# Substitutions in a minibinder for the Veg protein

The target is the Veg protein from Bacillota.

Target sequence: MPDYNAIGEIKDSLEQCVGKKIKLKANGGRKKVIEKEGILENTYPSLFIIRVDESSFSQRFTFNYADVLTKTVELTLIDDKQWNLAAK

Starting binder: DDDDELIRKLDRFLDLAEKLVDSEDDDQELENRATNALIDFIDAIEKSKNGGKIARRALRLLKKIFDENDNKYQFIRSAIIFLAEIIAEDQ

Folding the sequences together gives this model.
């Protein structure tokens, strides 16, 4: 199970994408599925922040980089189809 | 004191998290406030020279609020993992 480099690569990829528009698919707790479009707002050493603007409010989500690796959260770059976090 | 401000941010986050866990319904506004308080705390602790000490305190208090098998709120799980990593780096 050689996943240590994969988490580092996911972190590096997300750091390059701060400010970009993304599609988020994730479990939102209580086993609910979230599918939303938002902005990768910021990254920190162990987690990242996605901001979703709704018509009347903004909501922020936090995820850990392992959540991307396990596909607990799936991210797709909306304006650049070349970016693929699942590749590493 | 920088530590005093960091502790105030921790206390605000923990207070909002406790209210959210005690909530009977999905309270999206309260969840958003708790998440924003967490982000403020994360930003401050990243800059703190006493980060490991404060992270140990924060993790202890957060675990009193939140069962480790409870995955109702993703941002709480994120906070626990973040704090654990700060503690591990401090050792």

All structures and binding effects here come from computation, and none has been measured.

## Serine in place of Ile39, methionine in place of Phe82

The binder's Ile39, in helix 2, rests against the target's Ile49 and Arg60; its Phe82, in helix 4, meets the target's Leu47. Does this mutant hold the target more tightly?

Prediction: Seemingly not; its grip loosens greatly. No reliable bound arrangement emerges. Both substitutions probably weaken hydrophobic packing, and the starting design remains the parent, the best so far.

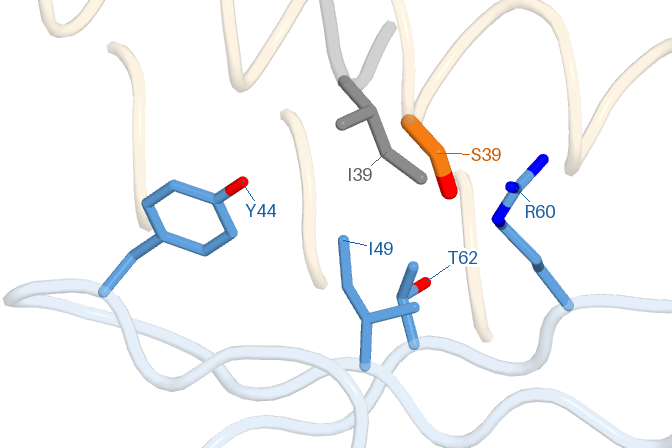
Serine in place of Ile39 near the target's Ile49 and Arg60, with the old side chain gray, the new orange and target residues blue. Only one of the repeated predictions is pictured each time, with dashes for its possible hydrogen bonds; a bond that most other predictions lack is treated as absent in the text.

## Glutamate in place of Tyr73, arginine in place of Glu85

The binder's loop residue Tyr73 has no lasting contact, while Glu85, in helix 4, touches the target's Ser46. Does this mutant bind more tightly than the parent?

Prediction: No; binding is weaker. Arg85 reaches the target's Pro45 as well as Ser46, and Glu73 finds no steady partner. These contacts do not explain the loss.

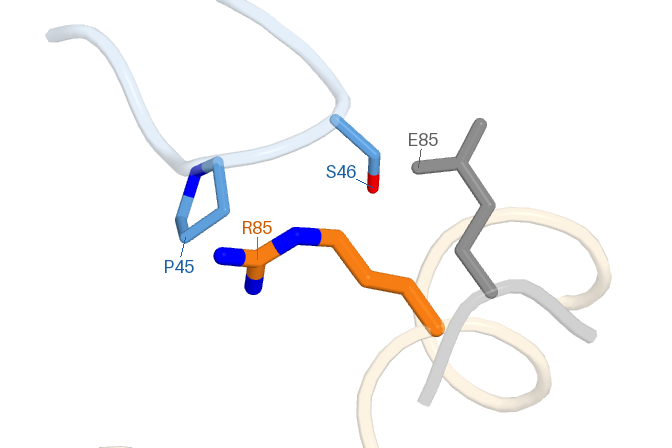
Arginine in place of Glu85, with the target's Pro45 and Ser46.

## Glutamine in place of Ile39, tryptophan in place of Phe75

Ile39 lies against the target's Ile49 and Arg60, and Phe75, in helix 4, against its Thr62. Is this pair a help, a hindrance or neither?

Prediction: A major hindrance. The binder's placement becomes uncertain. A polar amide may suit Ile49 poorly, though the bulkier tryptophan could also contribute.

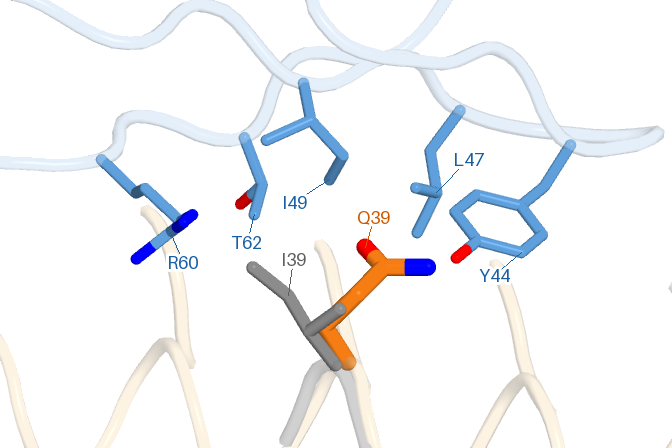
Glutamine in place of Ile39, laid onto the parent's pose, with the target's Ile49, Arg60 and Thr62.

## Methionine in place of Ser78, tryptophan in place of Phe82

Ser78, in helix 4, hydrogen-bonds to the target's Thr62 and Asn64, while Phe82 covers its Leu47. How would you rate these substitutions for binding?

Prediction: Harmful, most likely. Met78 touches the same residues without hydrogen bonds, Trp82 meets the target's Ser46 and Leu47, and the binder's Ile81 loses Asn64. Extra bulk seems a poor trade for serine's hydroxyl.

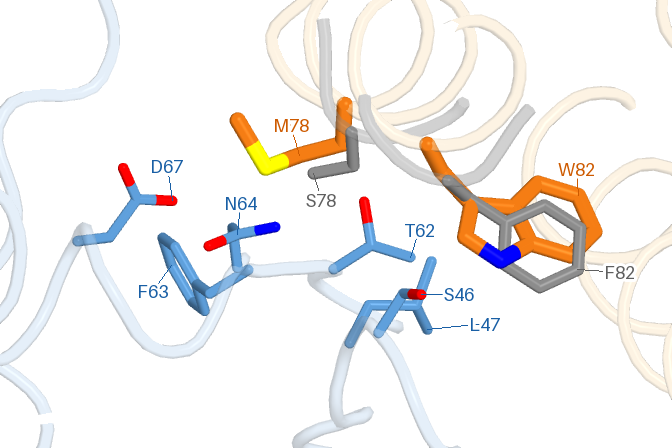
Methionine in place of Ser78 and tryptophan in place of Phe82, with the target's Ser46, Leu47, Thr62 and Asn64.

## Tyrosine in place of Asn36, aspartate in place of Glu46

In helix 2, Asn36 hydrogen-bonds to the target's Arg60 and Glu46 touches its Pro45. Does this mutant bind less well than the parent?

Prediction: Yes, less well. Tyr36 keeps the bond and adds packing on Arg60, while Asp46 still reaches Pro45, so the contacts leave the decline unexplained.

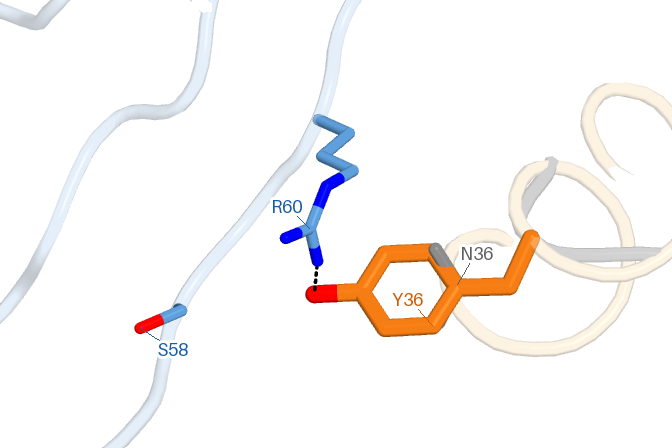
Tyrosine in place of Asn36, with the target's Ser58 and Arg60.

## Aspartate in place of Lys72, valine in place of Ile81

The binder's loop residue Lys72 grazes the target's Gly28 and Arg30; Ile81, in helix 4, leans on its Asn64. Does this mutant grip more tightly?

Prediction: Seemingly yes. Asp72 forms a backbone-to-backbone hydrogen bond with Arg30, and Val81 retains Asn64, although the binder's Ser78 loses its bond there. An acid may suit the target's basic loop better than lysine, but either substitution could be responsible. This mutant becomes the parent.

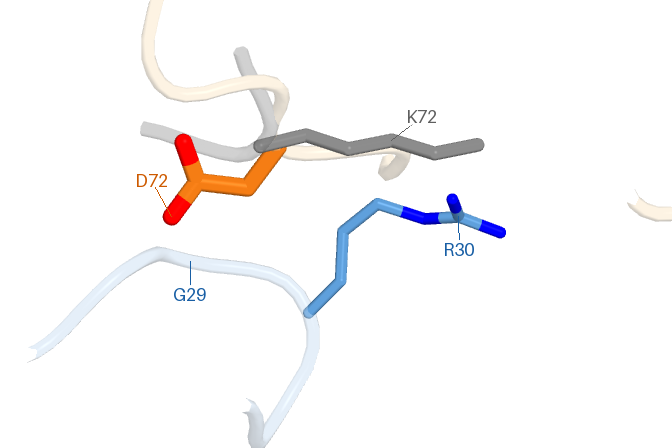
Aspartate in place of Lys72, with the target's Gly29 and Arg30.

## Glutamate in place of Gln28, lysine in place of Arg77

Gln28, in helix 2, rests on the target's Phe57; Arg77, in helix 4, has no regular partner. Is binding tighter than the parent's?

Prediction: No, it is essentially unchanged. Glu28 hydrogen-bonds to the target's Gln59 instead, and Lys77 brushes its Asn64. One modest contact apparently offsets another, and the parent stays.

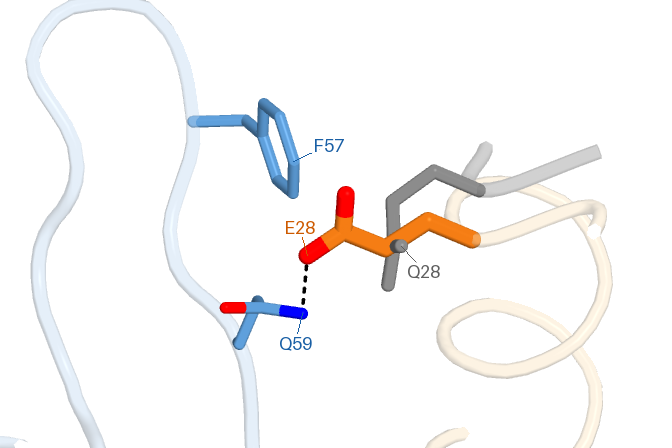
Glutamate in place of Gln28, with the target's Phe57 and Gln59.

## Arginine in place of Glu29, valine in place of Ile42

In helix 2, Glu29 makes no sustained contact, while Ile42 sits against the target's Tyr44 and Leu47. Do these substitutions help, hinder or do neither?

Prediction: They help. Val42 keeps both partners, and Arg29 has none. The binder's Asp72 gains the target's Gly29, and Ser78 gains its Phe63. The smaller valine may let the helices settle closer, though an indirect effect of arginine is possible. Both substitutions enter the parent.

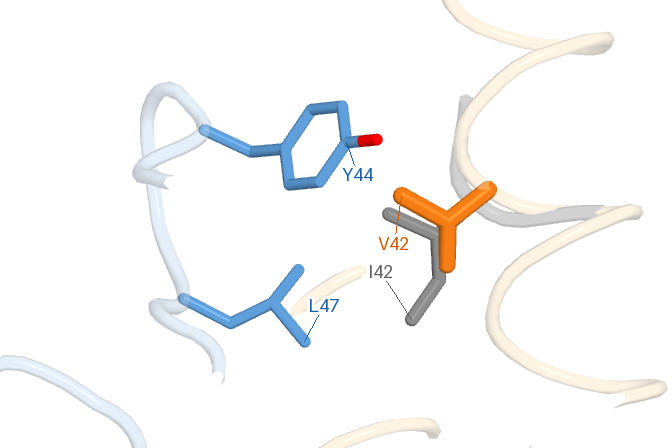
Valine in place of Ile42, with the target's Tyr44 and Leu47.

## Lysine in place of Val42, aspartate in place of Glu85

Val42 contacts the target's Tyr44 and Leu47, and Glu85 its Ser46. How do you rate this pair?

Prediction: Very harmful, most likely. No convincing complex forms. Lysine would push a charge into a hydrophobic patch, and the shorter aspartate might fall short of Ser46.

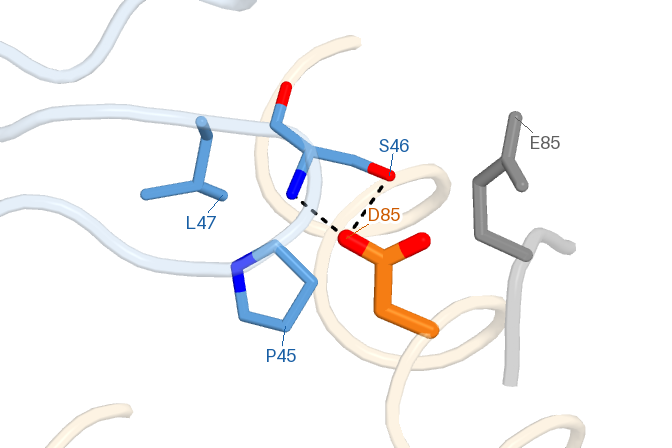
Aspartate in place of Glu85, with the target's Pro45, Ser46 and Leu47.

## Glutamate in place of Gln28, leucine in place of Ile39

Gln28 now engages the target's Phe57 and Gln59, and Ile39 its Ile49, Arg60 and Thr62. Does this mutant bind less well?

Prediction: Yes, less well. Glu28 only skims its partners, Leu39 loses Arg60, and the binder's Val42 loses the target's Leu47. Glu28 was tolerated in an earlier pair, so suspicion falls on leucine: isoleucine's shape may matter as well as its hydrophobicity.

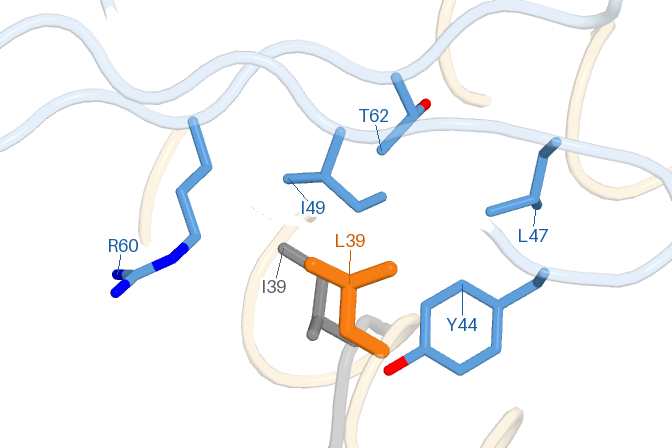
Leucine in place of Ile39, with the target's Leu47, Ile49, Arg60 and Thr62.

## Glutamate in place of Asp43, tyrosine in place of Phe75

Asp43, in helix 2, hydrogen-bonds to the target's Tyr44, while Phe75 just reaches its Thr62. Does this mutant hold on more tightly?

Prediction: Seemingly not; its grip loosens. Glu43 keeps the bond and adds packing, and Tyr75 remains marginal. The binder's Gln74 trades its bond to the target's Asp67 for bonds to Thr62, suggesting a less favorable seating of helix 4.

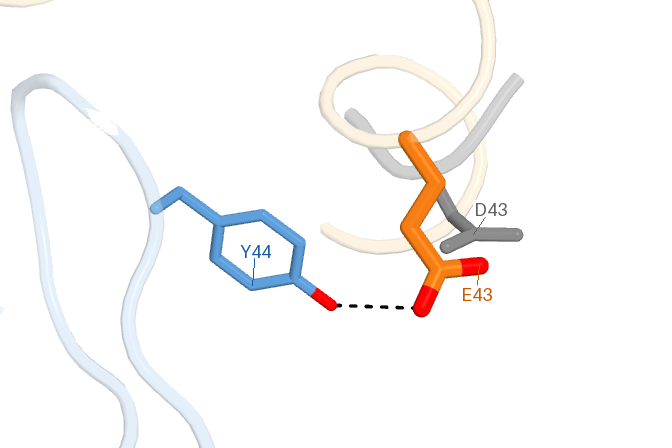
Glutamate in place of Asp43, with the target's Tyr44.

## Lysine in place of Arg77, leucine in place of Phe82

Arg77 lightly touches the target's Asn64, and Phe82 lies on its Leu47. Does this mutant bind more tightly than the parent?

Prediction: No; binding is much weaker. The binder finds no dependable position. Since Lys77 was tolerated in an earlier pair, losing the broad phenyl ring is the likelier cause.

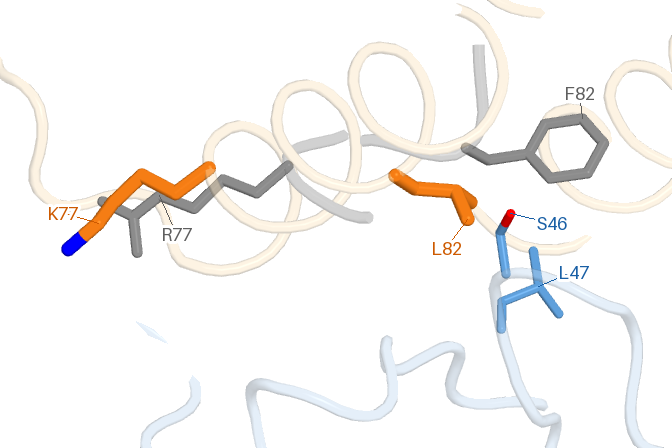
Leucine in place of Phe82 and lysine in place of Arg77, with the target's Ser46 and Leu47.

## Tryptophan in place of Asn36, aspartate in place of Tyr73

Asn36 bonds to the target's Arg60, and Tyr73 now rests against its Arg30. What is your verdict: help, hindrance or neither?

Prediction: A severe hindrance. The docking is unresolved. Both mutants with a large ring at 36 have suffered, as have both with an acid at 73, so crowding, lost packing or both may be at work.

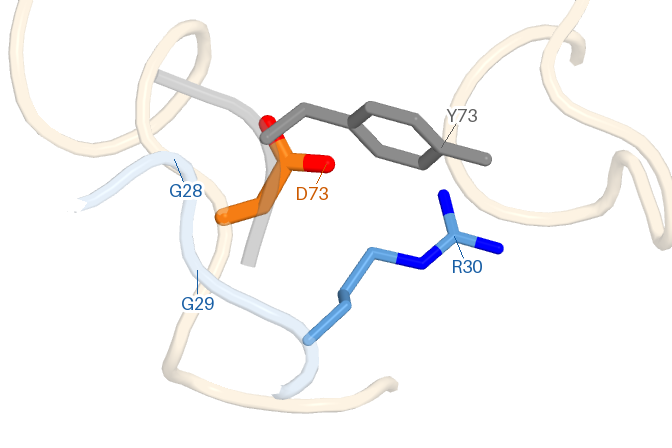
Aspartate in place of Tyr73, with the target's Gly28, Gly29 and Arg30.

## Glutamate in place of Asp43, glutamate in place of Val81

Asp43 bonds to the target's Tyr44, and Val81 touches its Asn64. How would you rate these substitutions?

Prediction: Harmful, most likely. Both contacts persist, but Glu81 comes close to the target's Asp67, where like charges probably repel. Glu43 also appeared in an earlier weaker mutant and may share the blame.

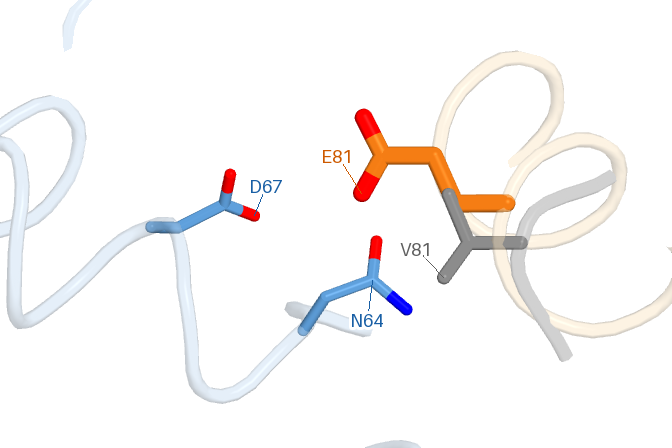
Glutamate in place of Val81, with the target's Asn64 and Asp67.

## Histidine in place of Asn32, phenylalanine in place of Val42

Asn32, in helix 2, hydrogen-bonds to the backbone of the target's Ser58; Val42 meets its Tyr44 and Leu47. Does this mutant bind less well?

Prediction: Yes, far less well. His32 keeps the bond and adds the target's Gln59, but Phe42 loses Tyr44. The binder's Gln28 and Ser78 also shed contacts, suggesting that the larger side chains wedge the surfaces apart.

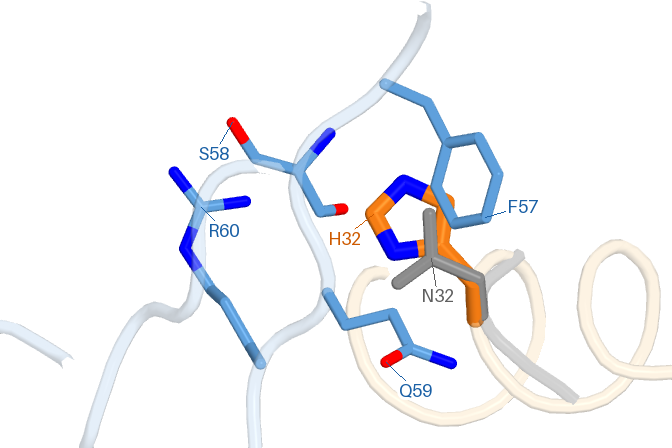
Histidine in place of Asn32, with the target's Phe57, Ser58, Gln59 and Arg60.

## Lysine in place of Gln74, arginine in place of Ser78

Gln74, beginning helix 4, touches the target's Phe63 and bonds to its Asp67. Ser78 nestles against the target's Thr62, Phe63 and Asn64. Does this mutant grip more tightly?

Prediction: Seemingly not; its grip loosens sharply. No trustworthy binding mode appears. Arginine, like methionine earlier, is probably too large for serine's niche; lysine's share is unclear.

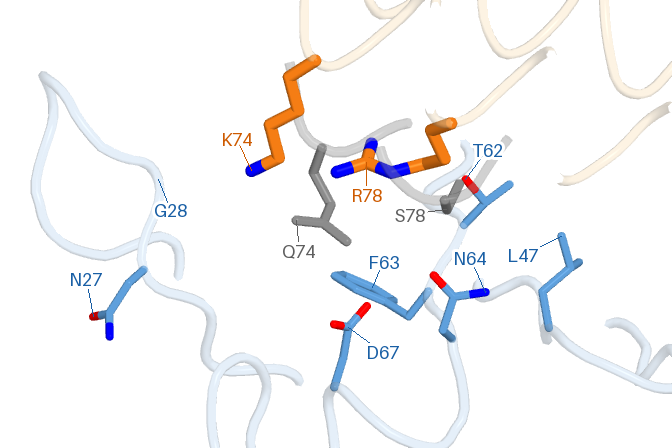
Arginine in place of Ser78 and lysine in place of Gln74, with the target's Thr62, Phe63, Asn64 and Asp67.

## Methionine in place of Asp43, phenylalanine in place of Glu46

Asp43 bonds to the target's Tyr44, while Glu46 lies along its Tyr44 and Pro45. Is binding tighter than the parent's?

Prediction: No; it is far weaker. The complex is poorly defined. Methionine cannot reproduce aspartate's hydrogen bond, and phenylalanine may fit this edge badly.

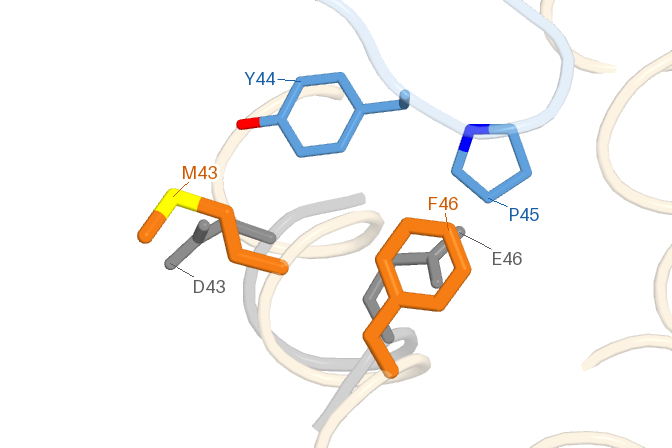
Phenylalanine in place of Glu46 and methionine in place of Asp43, with the target's Tyr44 and Pro45.

## Aspartate in place of Thr35, histidine in place of Phe82

Thr35, in helix 2, leans on the target's Arg60, and Phe82 on its Leu47. Will these help, hinder or do neither?

Prediction: They hinder greatly. No credible pose is found, although aspartate might have paired with Arg60. Histidine is plausibly too polar for Leu47, but the two effects cannot be separated.

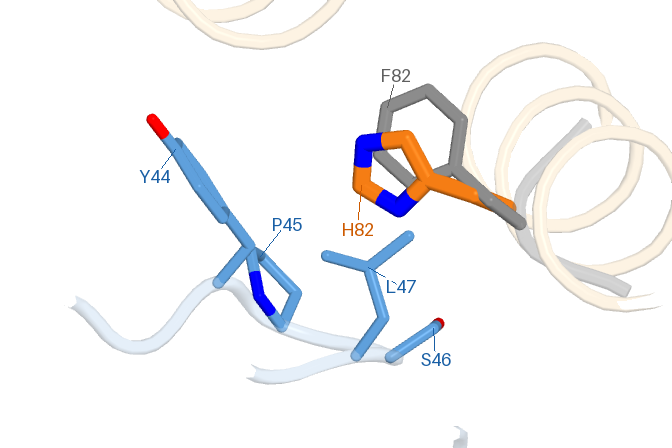
Histidine in place of Phe82, with the target's Ser46 and Leu47.

## Valine in place of Phe66, proline in place of Gln74

Phe66, in helix 3, has no stable target contact; Gln74 engages the target's Phe63 and Asp67. How do you rate this pair?

Prediction: Beneficial, most likely. Pro74 gives up the Asp67 bond and sits against the target's Gly28 and Phe63, while Val66 stays out of contact. The binder's Leu20, Ser23 and Asp26 gain the target's Arg30, although Val42 loses its Leu47. Proline may steady the start of helix 4, and valine may alter internal packing. Both are kept.

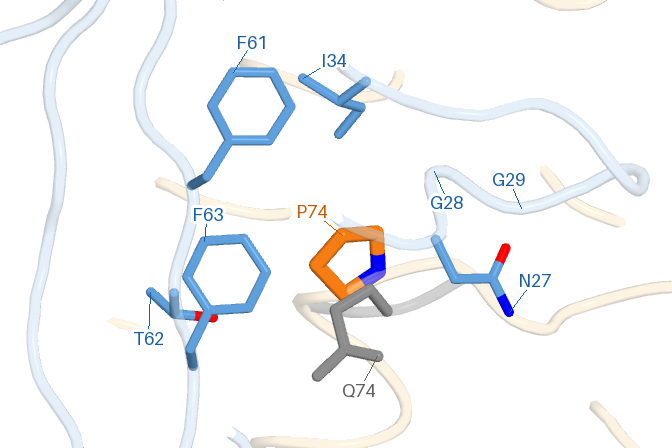
Proline in place of Gln74, with the target's Gly28 and Phe63.

## What the target wants from a binder

The best design carries Arg29, Val42, Val66, Asp72, Pro74 and Val81. It has a confidently modelled interface and is predicted to bind far better than the start.

Final binder: DDDDELIRKLDRFLDLAEKLVDSEDDDQRLENRATNALIDFVDAIEKSKNGGKIARRALRLLKKIVDENDNDYPFIRSAIVFLAEIIAEDQ

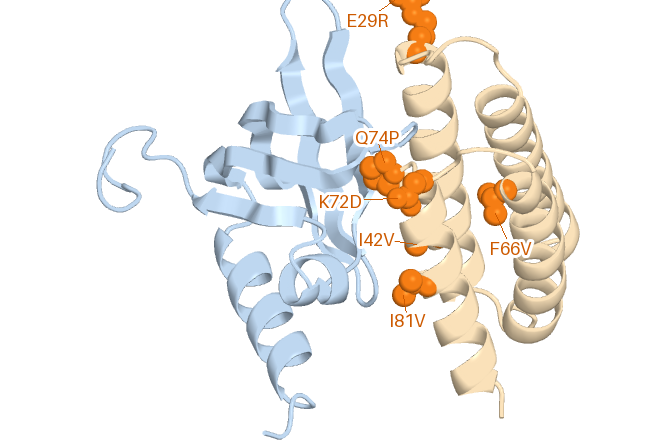
The final complex, with the target pale blue, the binder pale orange and side chains that differ from the start as orange spheres.

Because substitutions came in pairs, individual preferences remain inferences. In binder helix 2, the predictions favor branched hydrophobic side chains: Ile39 against the target's Ile49 and Thr62, and a compact Val42 against its Tyr44. Small polar residues at 32, 35 and 36 suit the target's strand around Ser58 and Arg60.

In helix 4, they favor proline at 74 against the target's Gly28 and Phe63, a small hydroxyl at 78 bonding to its Thr62, valine at 81 beside its Asn64, and Phe82 and Glu85 by its Ser46. The binder's loops engage the target's basic loop and its flanks: Tyr73 meets Arg30, Asp72 bonds to Asn27, and Asp26 pairs with Lys32.

The predictions discourage polar residues at binder position 39, bulk or charge at 42 and 78, large rings at 36, acids at 73 and 81, and replacing Asp43, Glu46 or Phe82. Close fit appears to count for more than added contact.